# Minibinder variants against the hemocin immunity protein

The target is the hemocin immunity protein from *Avibacterium*.

Target sequence: MLALFFNDMGVPGTFLPYIERGVFRCNYLVLVSQDKQTPIELGAFILFRPVHQKYAVQLEQLLKKSIGHFDPMVEREIGKLLGYQEEDISLYINNCKKELRQA

Starting minibinder: SSAAERLVRELKQLIRETRRAWPGELPRRAIELAERYTSTEALRELSSAVFMVAAMDRGRLRELADELEAVAGDPDRARAVAQRWKDLVLES

Predicted structure:
């Protein structure tokens, strides 16, 4: 179980006692796009149980690849780690492709 | 007709709307929704379950919404469903 929150929301206060008790861990990272023409800087919090540390690291690596760049395979793996069903992941990816074609 | 039933209807609509959004949009929208349903302790218990599942087990948020819909007209059953889901989030 992995939760992802971005900088504008932060980690909701409901989870703070569980982080303090060690039930959940929370990692913070800053995502920076490699595209100099459209620079993006986005803070992200990943909340997870300690047994899921390996998956949290995988999510961080995928988020770094995804910032500022749409790759359907990367987006699919992110969706899997966040616990979305395949049907929902496919709908999201297909909508992104449609939005990019219209832009 | 009740506030609990309205919360569940809005939750199901939100889930449909966020299928097209990038990851992370659902927890934001679910938190904003839950904050509108805090006028009573009973509503806060339901909205906190929506919030926790959306944040920590979002792949099962539709399942929560379906269970709540089945019992939304019965405050005691709705509270029990909400508590069971919050316990599930804390255990997993």
């Amino acid at each position: 179980m992995l939760a992802l929150f971005f900088n504008d929301m932060g980690v909701p206060g409901t989870f703070l006692p569980y982080i303090e008790r060690g039930v959940f861990r929370c990692n913070y990272l800053v995502l920076v796009s490699q595209d100099k023409q459209t620079p993006i800087e986005l803070g992200a919090f990943i909340l997870f149980r300690p047994v899921h540390q390996k998956y949290a690291v995988q999510l961080e690596q995928l988020l770094k690849k995804s910032i500022g760049h749409f790759d359907p395979m990367v987006e699919r793996e992110i969706g899997k780690l966040l616990g979305y069903q395949e049907e929902d992941i496919s709908l999201y990816i297909n909508n992104c492709k449609k939005e990019l074609r219209q832009a | 007709s009740s506030a609990a039933e309205r919360l569940v209807r809005e939750l199901k609509q939100l889930i449909r709307e966020t299928r097209r959004a990038w990851p992370g949009e659902l927890p934001r929208r679910a938190i904003e929704l839950a904050e509108r349903y805090t006028s009573t302790e009973a509503l806060r218990e339901l909205s906190s379950a929506v919030f926790m599942v959306a944040a920590m087990d979002r792949g099962r948020l539709r399942e929560l919404a379906d269970e709540l819909e089945a019992v939304a007209g019965d405050p005691d059953r709705a509270r029990a469903v909400a508590q069971r889901w919050k316990d599930l989030v804390l255990e997993s």

All structures and binding effects described here come from computation, not from experiment.

## R19E+M52L+V89A

This mutant of the starting binder is predicted to bind worse. It reverses a loop charge, replaces a methionine in helix 3 and shortens a side chain in helix 5. Neither design can be placed reliably on the target, so contacts cannot explain the difference. The starting sequence remains the template, the design on which the next swaps are made.

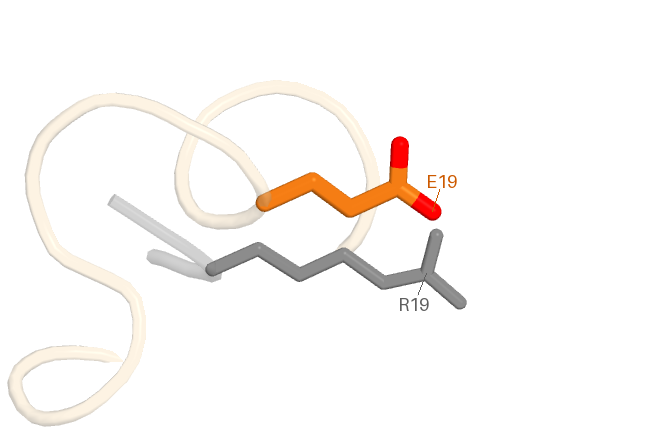
R19E with the old binder laid onto the new pose, the old side chain gray and the new one orange; target residues, blue elsewhere, are too distant to be drawn. Here and below, any dashes link polar atoms that lie close in one sampled model; the text follows the consensus of the predictions, so the two can differ.

## R58P

With R58P, the binder is predicted to bind far more tightly. It now has a well-defined position on the target, with the new loop proline resting against target L82, G83 and Y84. The compact ring probably suits this largely nonpolar patch, and may also stiffen the loop. This mutant becomes the template.

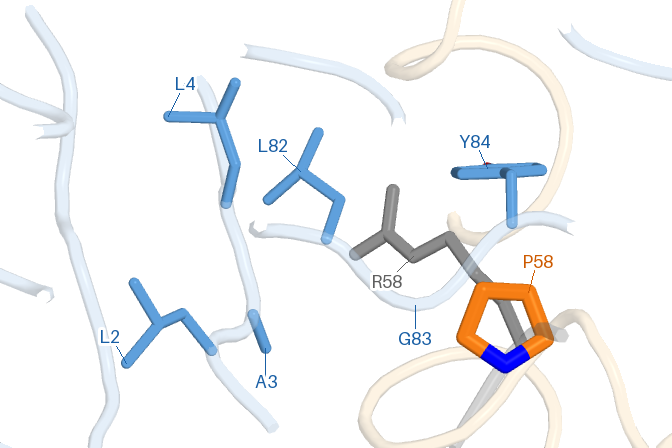
R58P with target L2, A3, L4, L82, G83 and Y84.

## R20M+P27R

These two swaps are predicted to be severely damaging. In the template, loop residue R20 lies against target N95, and P27 in helix 2 meets target F5 and M9. The mutant no longer docks convincingly. A long, charged arginine plausibly fits badly beside F5 and M9, though its effect cannot be separated from that of R20M. Neither swap is kept.

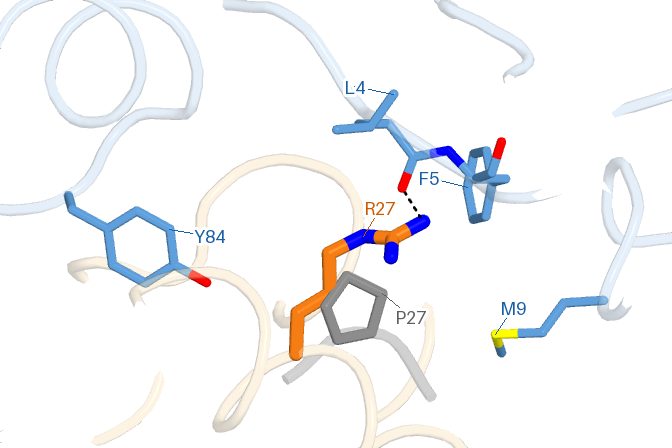
P27R with target L4, F5, M9 and Y84.

## R28L+D57I

R28L+D57I is a much poorer predicted binder and is set aside. In helix 2, R28 only grazes target D8 and M9, whereas leucine settles against M9. Loop residue D57 brushes target M1 and G83, whereas isoleucine leans on M1. Elsewhere, binder F51 loses target M9 and binder M56 loses target L47. The new nonpolar contacts may come with a less favorable overall fit, but the responsible swap is unclear.

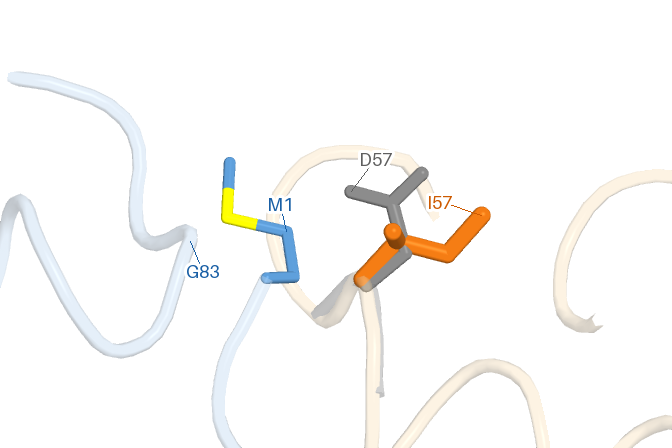
D57I beside target M1 and G83.

## F51V

F51V is predicted to be tolerated, with essentially no change in binding. The smaller helix 3 residue keeps target P12, T14 and F15 but no longer reaches M9. Binder P27 trades target F5 for Y84, and binder M52 gains target Y18, while binder R20 and L26 lose target N95 and Y84, respectively. An aromatic ring appears dispensable at position 51. With no clear gain, the template keeps F51.

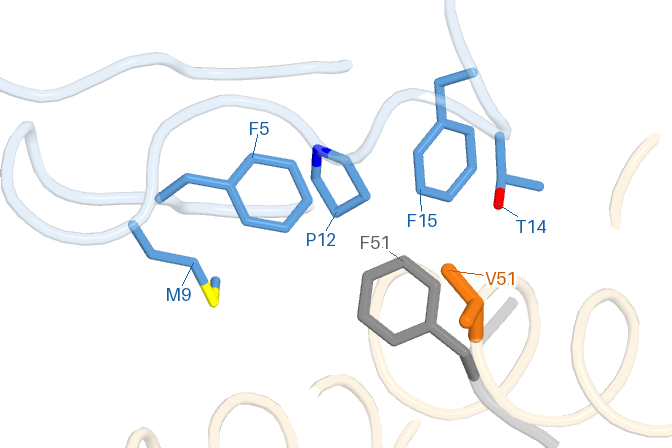
F51V among target F5, M9, P12, T14 and F15.

## A21V+A55I+D57F

The modelled interface deteriorates sharply with these three swaps. Binder loop position 21 only skims target Y92 as either residue. In helix 3, I55 meets target F5 and F15 just as alanine does, and F57 turns a glancing contact with target M1 into a firmer one. However, binder P58 loses target L82 and G83, and binder F51 loses target M9. Added bulk at 55 or 57 may push the P58 loop off its patch. The template is unchanged.

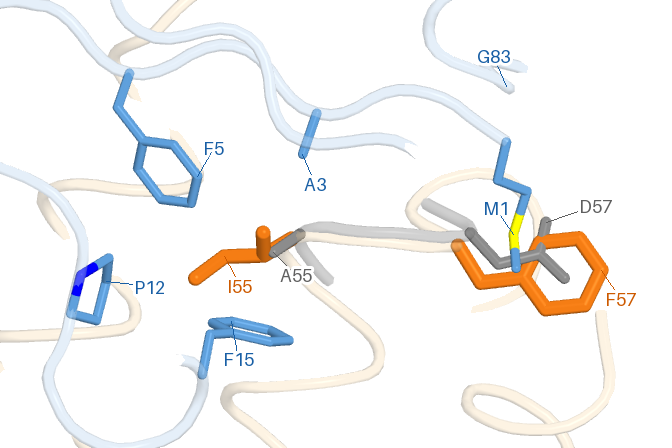
A55I and D57F with target M1, A3, F5, P12, F15 and G83.

## D57E+L90I

This mutant is predicted to bind about as well as the template. Binder E57 keeps the negative charge and stays at the margin, just reaching target M1. In helix 5, L90 contacts target Y18 and F24, while isoleucine retains only Y18. Binder M52 also picks up Y18, which may compensate. The pair is not carried forward.

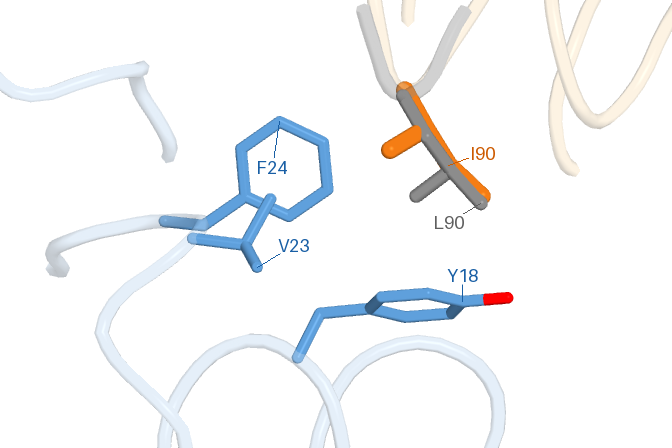
L90I near target Y18, V23 and F24.

## W22M

On its own, W22M is predicted to make the design bind much more weakly. The loop tryptophan spans target F6 and Y92, but methionine reaches only Y92. Binder L26 also loses target Y84, and binder F51 loses target M9. Replacing a broad, rigid ring with a flexible chain may leave the loop poorly supported. W22 stays in the template.

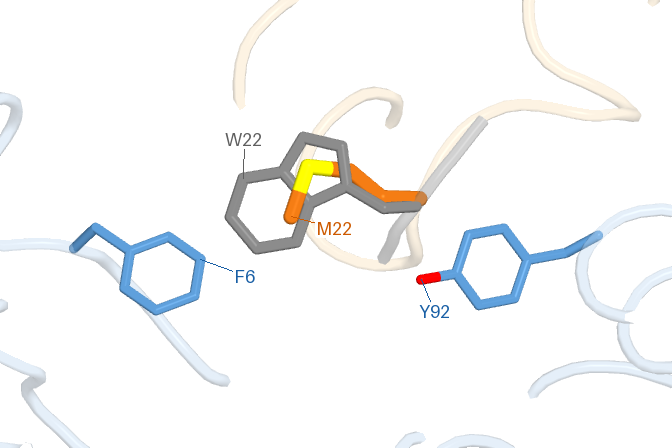
W22M with target F6 and Y92.

## W22P+D57M

Together, these swaps are predicted to be advantageous. Binder P22 keeps target Y92 and gives up F6, M57 merely brushes target G83, and binder P23 no longer rests on target Y84. The contacts alone do not explain the gain.

Because both proline and methionine at position 22 lose target F6, that contact cannot by itself decide the outcome. Proline may hold the loop in shape where methionine cannot, or D57M may supply the benefit. Both swaps join R58P in the template.

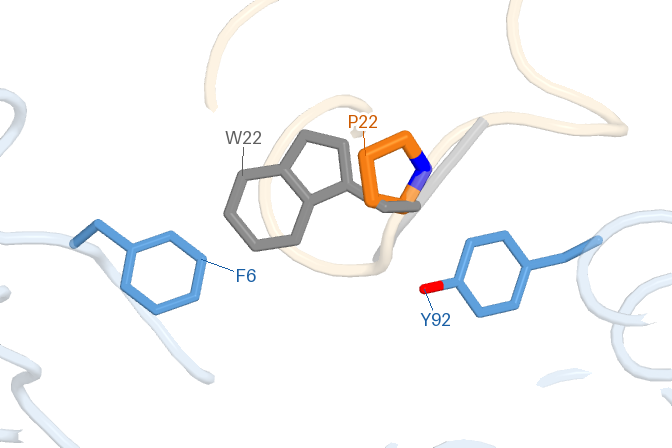
W22P with target F6 and Y92.

## L26W+A55T

L26W+A55T is predicted to bind far worse. Both binder positions keep their partners: target Y84 for residue 26 in helix 2, and target F5 and F15 for residue 55. The losses are elsewhere, as binder R20, F51 and M56 part from target L91, M9 and L47, respectively. Either larger side chain could shift the binder, and threonine also brings a hydroxyl to a nonpolar site. Both swaps are dropped.

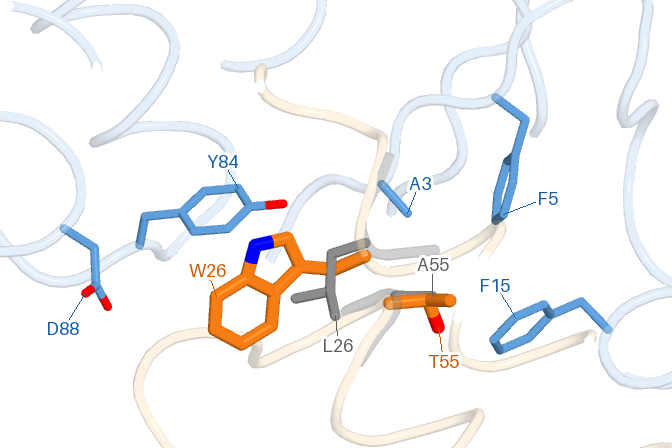
A55T and L26W with target A3, F5, F15, Y84 and D88.

## R20E+P27K+A55S

This combination is predicted to be highly damaging and is not kept. Binder R20 lies along target L91 and N95, but glutamate finds no lasting partner. Neighboring R19 loses both its salt bridge to target D88 and its contact with L91, perhaps because the added negative charge is unwelcome near D88.

Binder K27 hydrogen-bonds to the backbone of target L4 in place of proline's contacts with F5 and M9, while S55 stays against target F5 and F15. All three swaps could contribute to the decline.

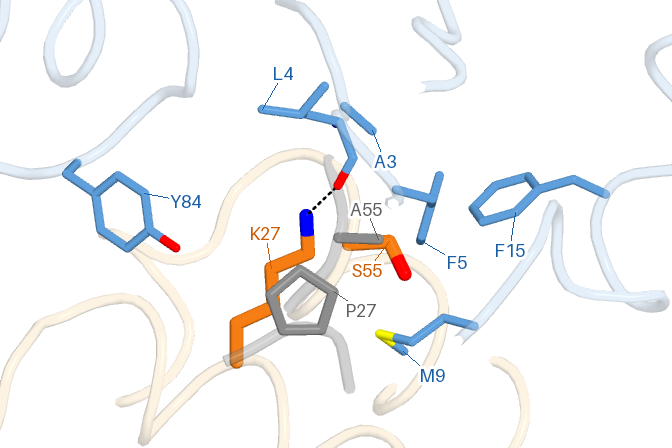
A55S and P27K with target A3, L4, F5, M9, F15 and Y84.

## P27S

The single swap P27S gives a far poorer predicted binder. Serine leaves target F5 and M9 and hydrogen-bonds to target Y84, as does the backbone of binder G24. Binder P23 shifts from target L82 to G79 and Y84, while binder R20 and F51 lose target L91 and F5, respectively. The new hydrogen bonds apparently cannot replace proline's nonpolar ring or its restraint on the backbone. The template retains P27.

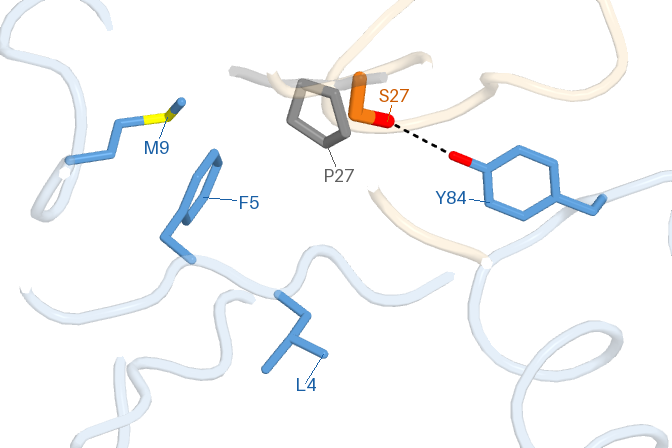
P27S with target L4, F5, M9 and Y84.

## P27S+R60K

When R60K accompanies P27S, the modelled interface again deteriorates greatly relative to the template. Binder loop position 60 has no consistent target partner as arginine or lysine. S27 only grazes target Y84, and although the binder's G24 backbone bonds to that tyrosine, binder F51 loses target F5 and M9. Given the preceding mutant, P27S is the likely cause. Neither swap is adopted.

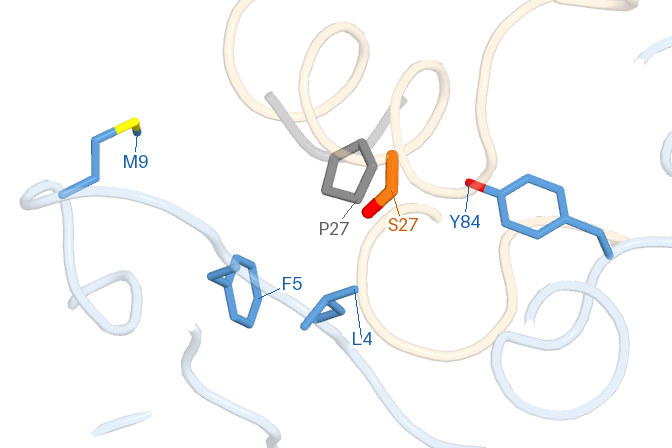
P27S in the double mutant, with target L4, F5, M9 and Y84.

## P23A+M56F+L90P

This triple mutant is predicted to bind far more weakly, so the template stands. In the binder loop, A23 keeps the backbone hydrogen bond to target Y84 and rests against it, but lacks proline's contacts with target L82 and Y92. In helix 3, F56 keeps target A3, F15, F24 and L47 and adds nonpolar contact with M1 and L2, yet the backbone hydrogen bond to M1 disappears.

Binder P90 leaves target Y18 and F24 and hardly reaches R49; proline may also distort helix 5. Each swap removes an interaction, so none can be singled out.

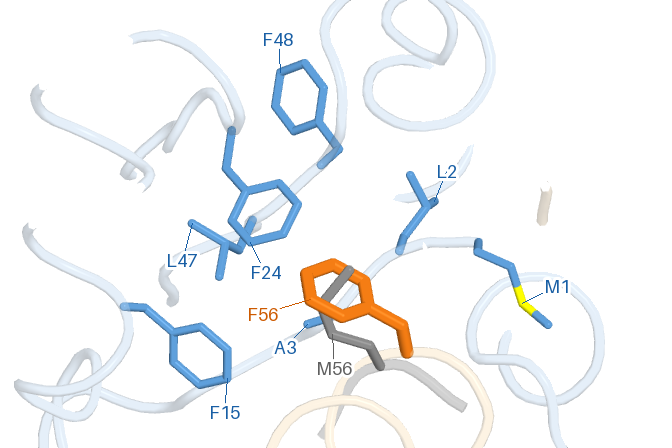
M56F with target M1, L2, A3, F15, F24 and L47.

## P23W+I31T+F51V

This triple mutant is predicted to bind more tightly. Where binder P23 contacts target L82 and Y92 and bonds to Y84 through its backbone, tryptophan spreads across target I78, G79, L82, Y84 and Y92 and hydrogen-bonds to E75. In helix 2, T31 keeps isoleucine's contact with target M9 and adds P12. Binder V51 holds target P12 and F15 but gives up F5, M9 and T14.

Binder P22, P27 and M56 lose target Y92, M9 and L47, respectively. Tryptophan's large ring and NH donor plausibly outweigh these losses, although no mutant isolates it. All three swaps enter the template.

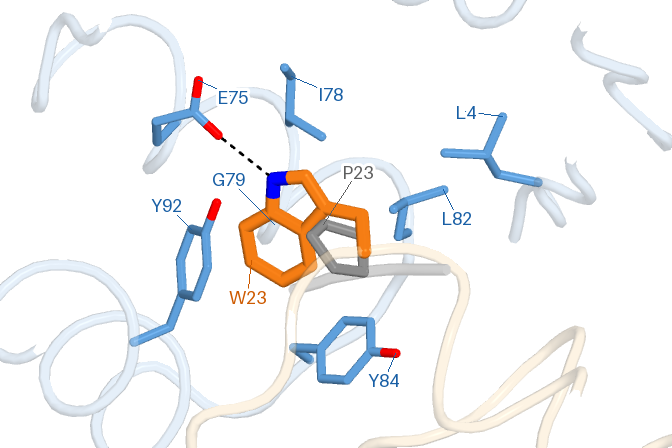
P23W among target E75, I78, G79, L82, Y84 and Y92.

## P58N

P58N is predicted to be very damaging and is discarded. Asparagine keeps target Y84 but loses L82 and G83. Binder M56 regains target L47 but loses its backbone hydrogen bond to target M1. Like the original arginine, this polar, more flexible residue seems unable to match proline's fit or hold the nearby backbone in place.

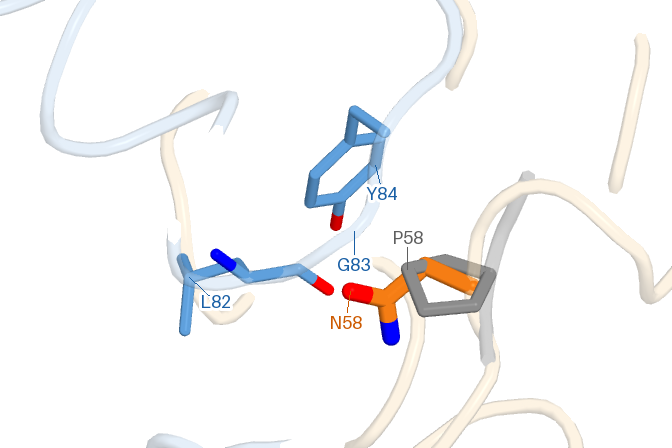
P58N beside target L82, G83 and Y84.

## R20V+L26I

These swaps are predicted to be tolerated, leaving binding about level with the template. Binder V20 keeps arginine's contacts with target L91 and N95 and adds Y92. Binder I26 sits against target Y84, which leucine now only brushes. The extra contact brings no clear benefit, though the result suggests that position 20 does not need a positive charge. The template stays as it is.

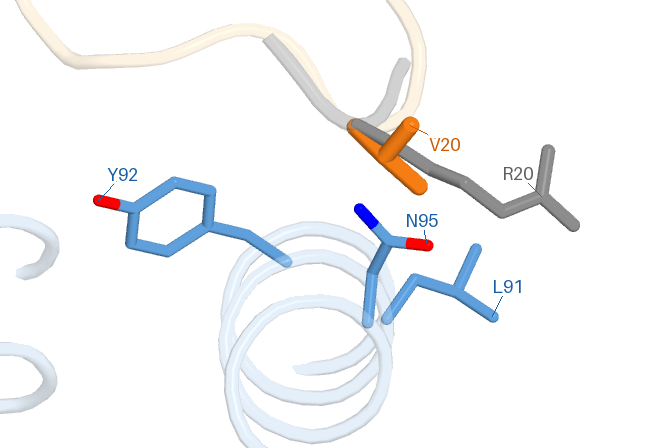
R20V with target L91, Y92 and N95.

## The final template and what the predictions favor

The best design overall carries W22P+P23W+I31T+F51V+D57M+R58P. It is predicted to bind far better than the start, with a confidently modelled interface.

Final sequence: SSAAERLVRELKQLIRETRRAPWGELPRRATELAERYTSTEALRELSSAVVMVAAMMPGRLRELADELEAVAGDPDRARAVAQRWKDLVLES

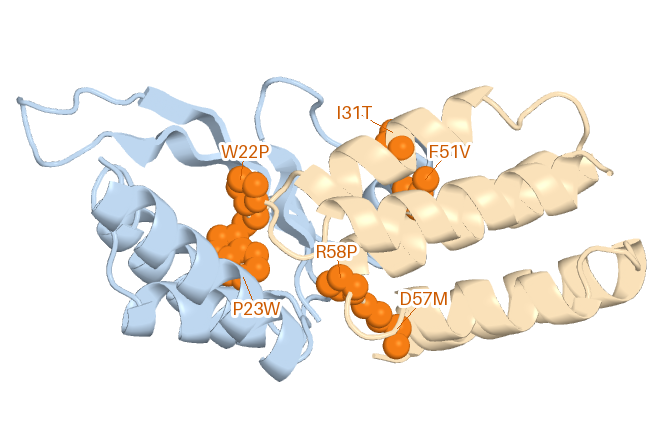
The whole final complex, with the target pale blue, the binder pale orange and side chains that differ from the start as orange spheres.

The predictions favor a binder that covers two largely nonpolar areas of the target. Around target L82, Y84 and Y92, they favor proline at binder position 58 and, within the combinations tried, tryptophan at 23 beside proline at 22. Around target F5, M9, F15 and F24, they favor proline at binder position 27 and, on evidence from combined swaps only, a small alanine at 55, methionine at 56 and leucine or isoleucine at 90. Binder R28, T31 and M52 extend this surface, and position 51 accepts valine or phenylalanine.

Polar contacts complete the modelled interface. Binder R19 forms salt bridges with target E87 and D88. The binder's backbone hydrogen-bonds to target M1 through M56, to G83 and Q85 through G59, and to R49 through L90 and E91.

The predictions most clearly disfavor polar replacements for binder P27 or P58, and methionine at 22. Acidic residues at 19 or 20, residues larger than alanine at 55 and proline at 90 also look best avoided, though each appears only alongside other swaps. Extra contacts are no guarantee of tighter predicted binding, particularly when existing ones are disturbed.